Client: Which surface does this 75-residue minibinder cover on its target, an Fe-S metabolism associated domain-containing protein from Gammaproteobacteria?

Target: MIYDDLSTVSLAQLLATDNWQSKYRLITDWGRLIAPKPDLRQPMYVIKGCEASAWMAHDYSEGRHRFAFDSDSRVIKGLAALLLVHIDDKTDGELAQLNLAGLLREAGLEKHMTPSRNNGFRAMAIRACELAGVEAGLN

Starting binder: MSYEEKLNEMLDEGASLREFVYVAVLEYLEAYRRGEYKSIEEAAIDLVDYVKFFFSGVDEEIEEEIKEELRRKAQ

Co-folded model of the target and the binder:
Amino acid sequence: MIYDDLSTVSLAQLLATDNWQSKYRLITDWGRLIAPKPDLRQPMYVIKGCEASAWMAHDYSEGRHRFAFDSDSRVIKGLAALLLVHIDDKTDGELAQLNLAGLLREAGLEKHMTPSRNNGFRAMAIRACELAGVEAGLN
Amino acid sequence: MSYEEKLNEMLDEGASLREFVYVAVLEYLEAYRRGEYKSIEEAAIDLVDYVKFFFSGVDEEIEEEIKEELRRKAQ
Repeated sequence: MIYDDLSTVSLAQLLATDNWQSKYRLITDWGRLIAPKPDLRQPMYVIKGCEASAWMAHDYSEGRHRFAFDSDSRVIKGLAALLLVHIDDKTDGELAQLNLAGLLREAGLEKHMTPSRNNGFRAMAIRACELAGVEAGLN
Repeated sequence: MSYEEKLNEMLDEGASLREFVYVAVLEYLEAYRRGEYKSIEEAAIDLVDYVKFFFSGVDEEIEEEIKEELRRKAQ
């Protein structure tokens, strides 16, 4: 399974931008960090609830969770990068301390994203938690 | 002001889909003319993705209308 290097992604960068055009550009720039993964484009990996096609796979090895992601949409990849930087390569203990609902609220994207895009972002988070066996608290 | 600045103001002020698309088409036309895209079709795809990020109610018919407007202005 191929994994991406998302180490340059941070919520702080997003919060430091001061308008939606700059936020959109930052998110789409993050999307470029997620490499195409043709082998991931299978029905078993589909994330339901994303407007664009999105695929996620999970592995748990040596006590750490790994996530692989692909999509046809650069903006969906960028949103996924923001999520993944917080959950990828984490132990059960680290994930248990994560406030994922708080992350989504703090990102503040729902004020200007459509309900469809917001639902897609939430769907990615819910799917990741299902795969990792972690409570998301997203209802 | 630039189209990008206008688009940001429109989002802050709650502009309609039609008003937003009008200006968004002009921004993406400029990007195409600056050479940021190798084809008008690439610009059209990105324009639709951009509009759909901020506005619901963009079905396939409306997507095609947006792309056609960009193509028409690029001629």

Consultant: A mostly helical patch, where the target's W20, Y24, V75 and M113 lie among polar and charged residues such as N19, Q21, R74 and R117. The binder meets it with helices 1 and 3. All structures and binding effects here are computed, not measured. Each variant is built on the best design so far, the template.

Client: Is F53L likely to gain or lose affinity?

Consultant: Likely to lose a great deal. The binder's F53, in helix 3, rests against target Y24, V75 and M113 and forms a backbone hydrogen bond with T114. With leucine, no reliable binding arrangement emerges, suggesting that a smaller, branched side chain cannot replace the flat ring.

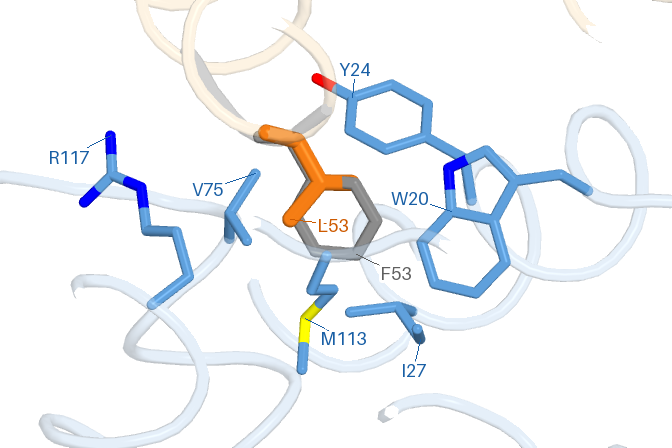
F53L beside target Y24, V75 and M113, with the old side chain gray, the new one orange and target residues blue. In every panel, a dashed line is a polar contact in that particular model; a bond that most other predictions lack is treated as absent in the text.

Client: Rank I45E against the template: which binds more strongly?

Consultant: Neither; they are predicted to be equivalent. This helix 3 position makes no lasting target contact as isoleucine or glutamate, which probably explains why the charge is tolerated. Binder F53 additionally reaches target I27, but the template stays.

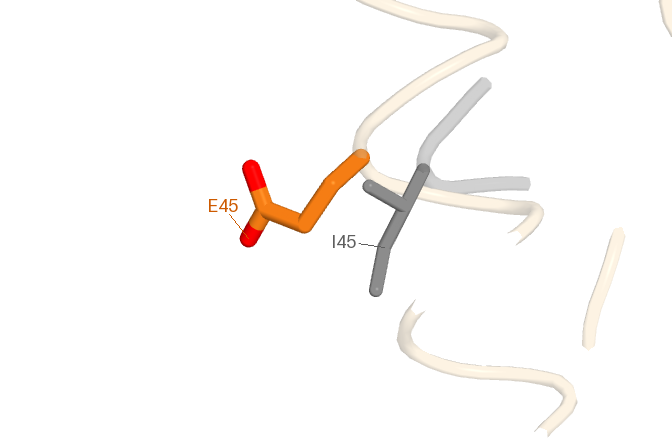
I45E, with no target residue near enough to draw.

Client: With E27Y, would the binder hold on more firmly?

Consultant: Yes, more firmly, by prediction. The glutamate in helix 2 has no steady partner, whereas tyrosine hydrogen-bonds to target R25. Its long, rigid side chain may place a polar group where glutamate does not settle. E27Y joins the template.

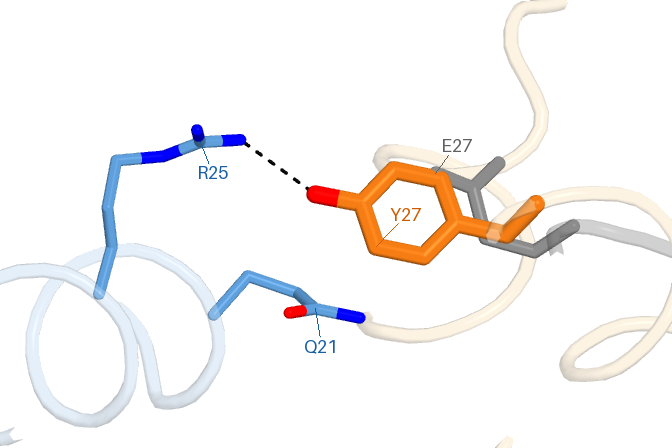
E27Y with target Q21 and R25.

Client: How does D49W stack up against that new template?

Consultant: Behind it in predicted binding. The binder's D49, in helix 3, forms a salt bridge with target R117 and a hydrogen bond with S73; tryptophan merely leans on S73. Binder F53 also loses its backbone bond to target T114, and binder F54 its contact with target Y24. New packing elsewhere apparently cannot compensate, so D49 stays.

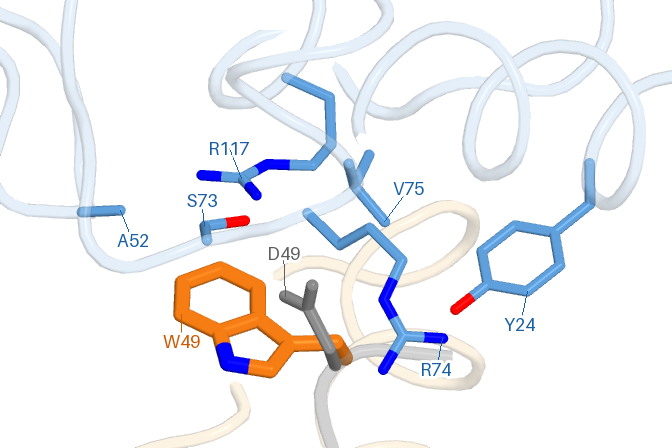
D49W with target S73, R74 and R117.

Client: Would you expect F55P to loosen the hold?

Consultant: Yes, the modelled hold loosens sharply, leaving no dependable complex. The binder's F55, in the loop after helix 3, only grazes target T114, so lost contact explains little. Proline restricts the backbone and lacks an amide hydrogen, so it may distort the helix end carrying binder F53 and F54.

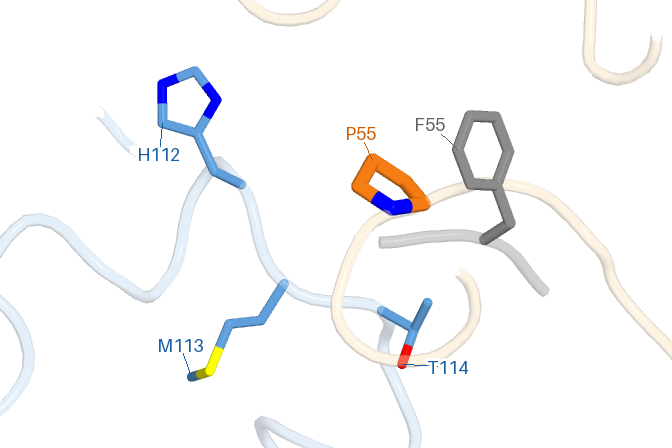
F55P with target H112, M113 and T114.

Client: Do F53N and F55Q together weaken or strengthen the grip?

Consultant: They greatly weaken the predicted grip. Binder N53 still touches target Y24 and V75 and adds hydrogen bonds to Y24 and R117, but loses M113. Binder Q55 only brushes target T114, as before, while target R25 trades its salt bridge from binder E4 to E36 and has binder R34 close by. Polar bonds seem a poor replacement for the ring, though neither mutation is isolated.

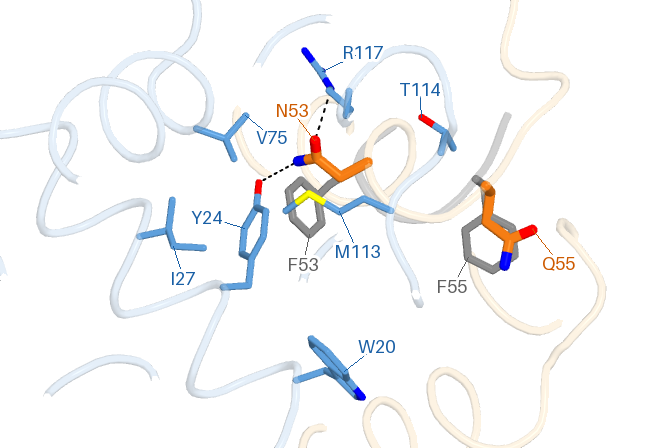
F53N and F55Q with target Y24, V75, M113, T114 and R117.

Client: Is F53L likely to gain or lose affinity now that the template carries Y27?

Consultant: Again likely to lose heavily. No credible complex remains once the ring against target Y24, V75 and M113 is gone. The added bond from helix 2 apparently cannot offset that.

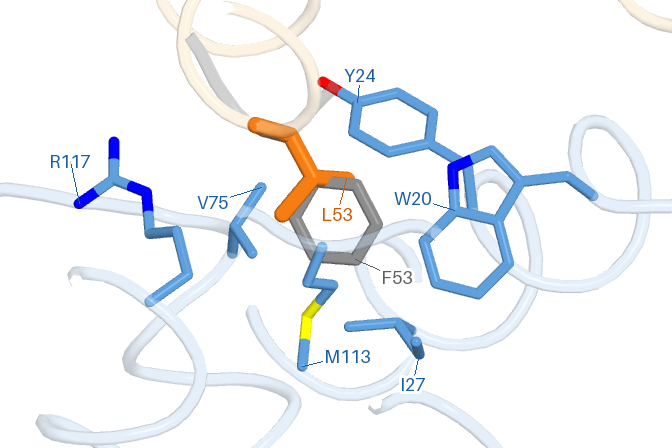
F53L with target W20, Y24, V75 and M113.

Client: Which binds more strongly, S56D or the template?

Consultant: They look equivalent in the predictions. The binder's loop serine scarcely meets target T114, while aspartate sits against it and hydrogen-bonds to T114 and S116. The cost of stripping water from a carboxylate may cancel the benefit of those bonds. The template keeps S56.

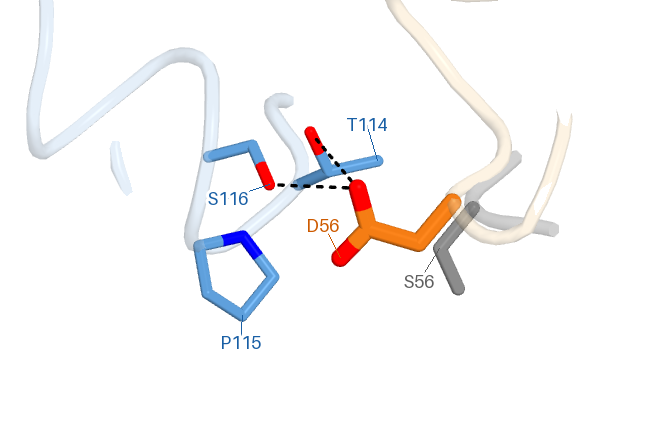
S56D with target T114, P115 and S116.

Client: Would Y27W give a firmer hold?

Consultant: No, the computed hold is less firm. Tryptophan lies against target Q21 but gives up tyrosine's hydrogen bond to target R25. Since glutamate also lacks that bond, a well-placed hydroxyl seems to matter more here than aromatic bulk. Binder Y27 stays.

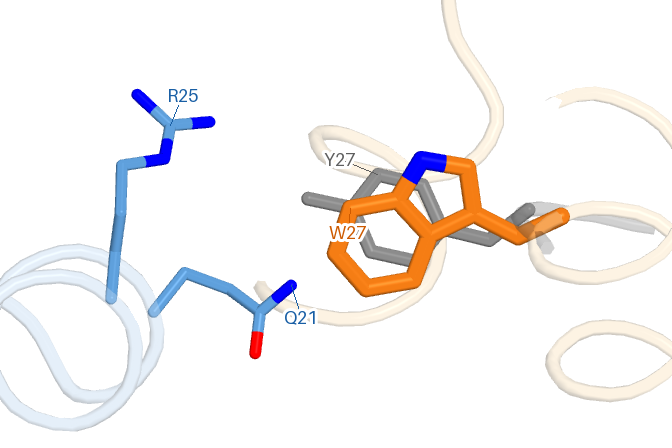
Y27W with target Q21 and R25.

Client: How does N8H with F54Y compare with the template?

Consultant: Far behind in predicted binding, with no trustworthy placement on the target. In the template, N8 in helix 1 hydrogen-bonds to target N19 and the Q21 backbone, while binder F54 nestles against target W20 and Y24. Histidine may fit the polar site badly, or the added hydroxyl may disturb the aromatic packing; the pair cannot tell us which.

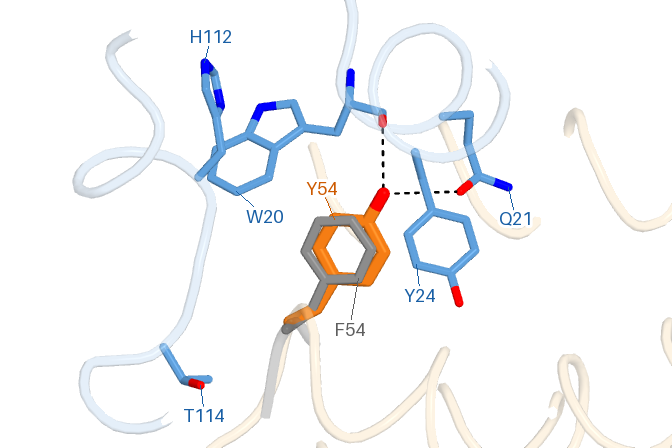
F54Y with target W20, Y24 and H112.

Client: Would you expect D46S with F54L to loosen the hold?

Consultant: Yes, it is predicted to loosen severely, and no convincing complex forms. These helix 3 mutations remove the charge that pairs with target R74 and the ring that meets target W20 and Y24. Either loss, or both, could be responsible.

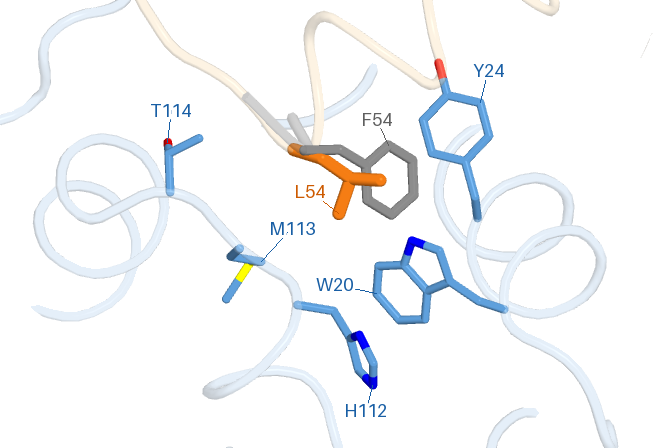
F54L with target W20, Y24 and H112.

Client: Does E4D with F53L weaken or strengthen the grip?

Consultant: It weakens the modelled grip drastically, leaving the binder without a clear docking position. Aspartate shortens the helix 1 side chain that touches target Q21 and pairs with R25. But F53L alone already does comparable damage, so this says little about E4D.

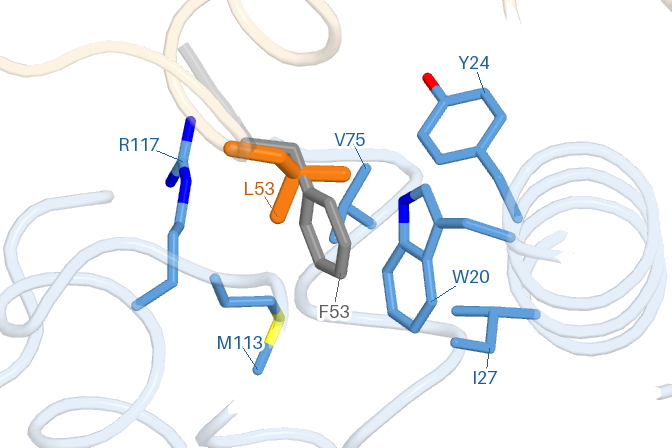
F53L with target Y24, I27, V75 and M113.

Client: Is K52S likely to gain or lose affinity?

Consultant: Likely to lose it. The binder's K52, in helix 3, forms a salt bridge with target E51. Serine is short and uncharged, and only skims target T114 and R117. The missing charge pair is a plausible cause, although binder D49 also lets go of target S73, and binder F54 of target Y24. K52 stays.

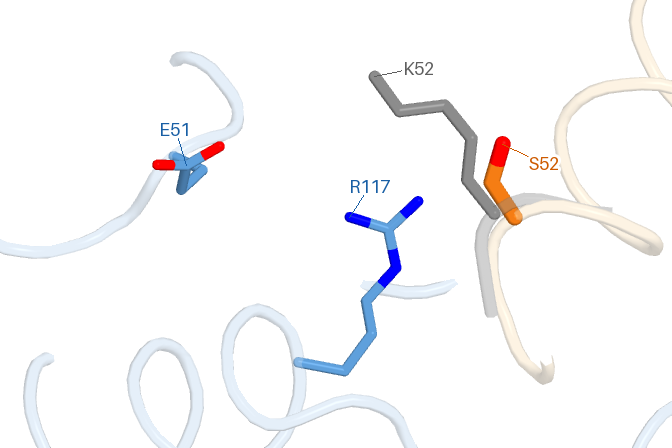
K52S with target E51 and R117.

Client: Rank E4K against the template.

Consultant: The template is predicted to bind more strongly. Either side chain touches target Q21, but glutamate forms a salt bridge with target R25, whereas lysine puts a positive charge beside it. Turning attraction into repulsion probably accounts for the loss.

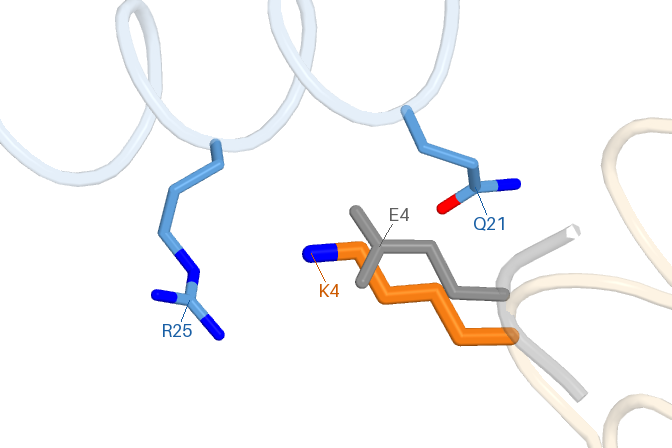
E4K with target Q21 and R25.

Client: With D46L and F53Y, would the binder hold on more firmly?

Consultant: No, far less firmly, by prediction. Leucine touches target R74 but cannot form aspartate's salt bridge. Tyrosine keeps the phenylalanine's contacts and adds target I27 and H112, while binder E4 loses its bridge to target R25 and binder F54 parts from target Y24. Lost charge pairing or a buried hydroxyl may outweigh the extra packing. Neither mutation is kept.

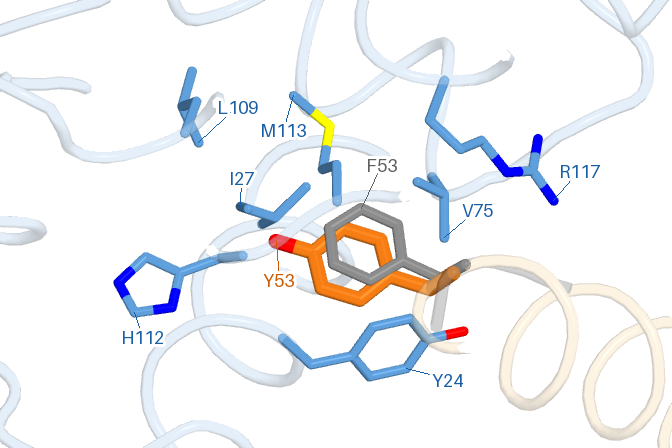
F53Y with target Y24, I27, V75, H112 and M113.

Client: How does Y50N with S56E stack up?

Consultant: Ahead of the template in predicted binding. In helix 3, binder N50 keeps tyrosine's hydrogen bonds with target Q21 and Y24, although it no longer packs against Q21. Binder E56 lies along target T114 and P115 and hydrogen-bonds to the side chain and backbone of S116. Elsewhere, binder L11 and D12 engage target W20, and binder D49 leaves target S73 and R117 for R74. Glutamate's reach may suit this site better than aspartate's, but neither mutation can be credited alone. Both join the template.

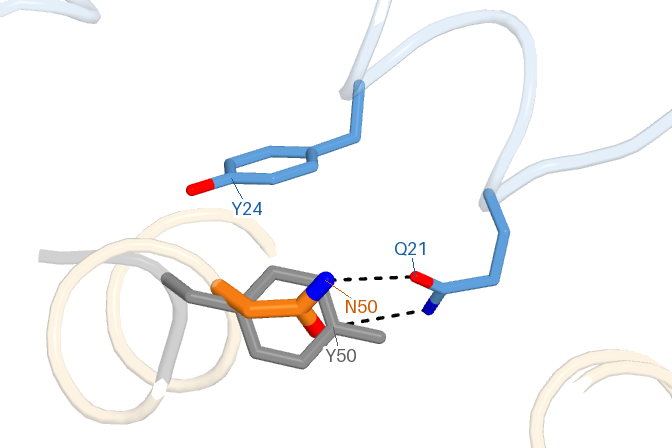
Y50N with target Q21 and Y24.

Client: Would you expect N8D to loosen the hold?

Consultant: No, it is predicted to tighten it greatly, and it is kept. Binder D8 retains the hydrogen bond to the backbone of target W20 and sits against N19 and W20, while giving up bonds to N19 and Q21. A carboxylate may suit the exposed backbone amides where that target helix begins. Helix 1 also engages differently: binder D12 leaves target W20 to form a salt bridge with K111 and a hydrogen bond with H112, and binder L11 reaches H112 too. Those gains may contribute, despite binder F54 losing contact with target Y24.

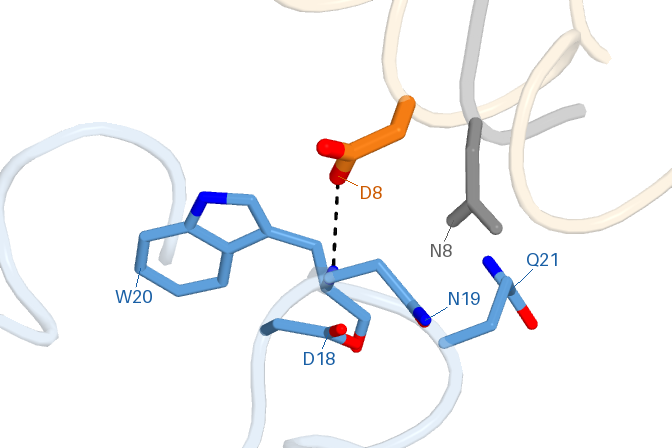
N8D with target D18, N19, W20 and Q21.

Client: Which design is best overall?

Consultant: The one carrying N8D, E27Y, Y50N and S56E. It is predicted to bind far better than the start, with a confidently modelled interface.

Final binder: MSYEEKLDEMLDEGASLREFVYVAVLYYLEAYRRGEYKSIEEAAIDLVDNVKFFFEGVDEEIEEEIKEELRRKAQ

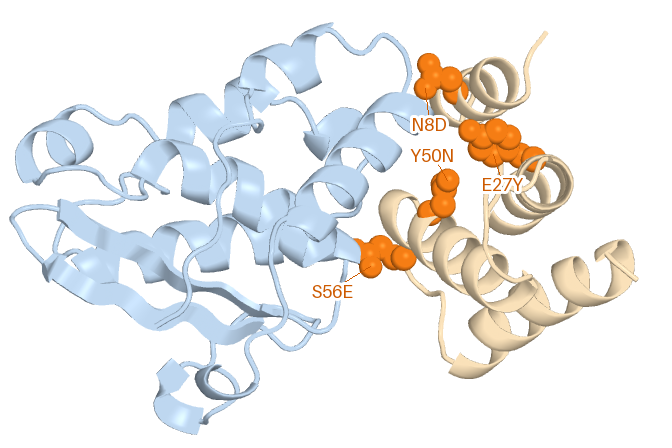
The whole final complex, with the target pale blue, the binder pale orange and side chains that differ from the start as orange spheres.

Client: So what does this target want from a binder?

Consultant: The predictions favor an aromatic center, with phenylalanine at binder position 53 against target W20, Y24, I27, V75 and M113. Binder F54, against target W20 and H112, also seems worth keeping, although its replacements appear only in pairs.

Around that center they favor well-matched polar groups: aspartate at binder position 8 by the target's W20 backbone, and tyrosine at 27 bonding to target R25. Asparagine at 50 and glutamate at 56 are favored together, the first facing target Q21 and Y24, the second T114 to S116. Acidic side chains at binder positions 4, 12, 46 and 49 suit the target's largely positive rim, with the most direct evidence at 4 and 49, while lysine is preferred to serine at 52, near target E51.

They argue against leucine at binder position 53, proline at 55, lysine at 4, and tryptophan at 27 or 49. Extra contacts alone do not ensure better predicted binding, especially when they cost a salt bridge.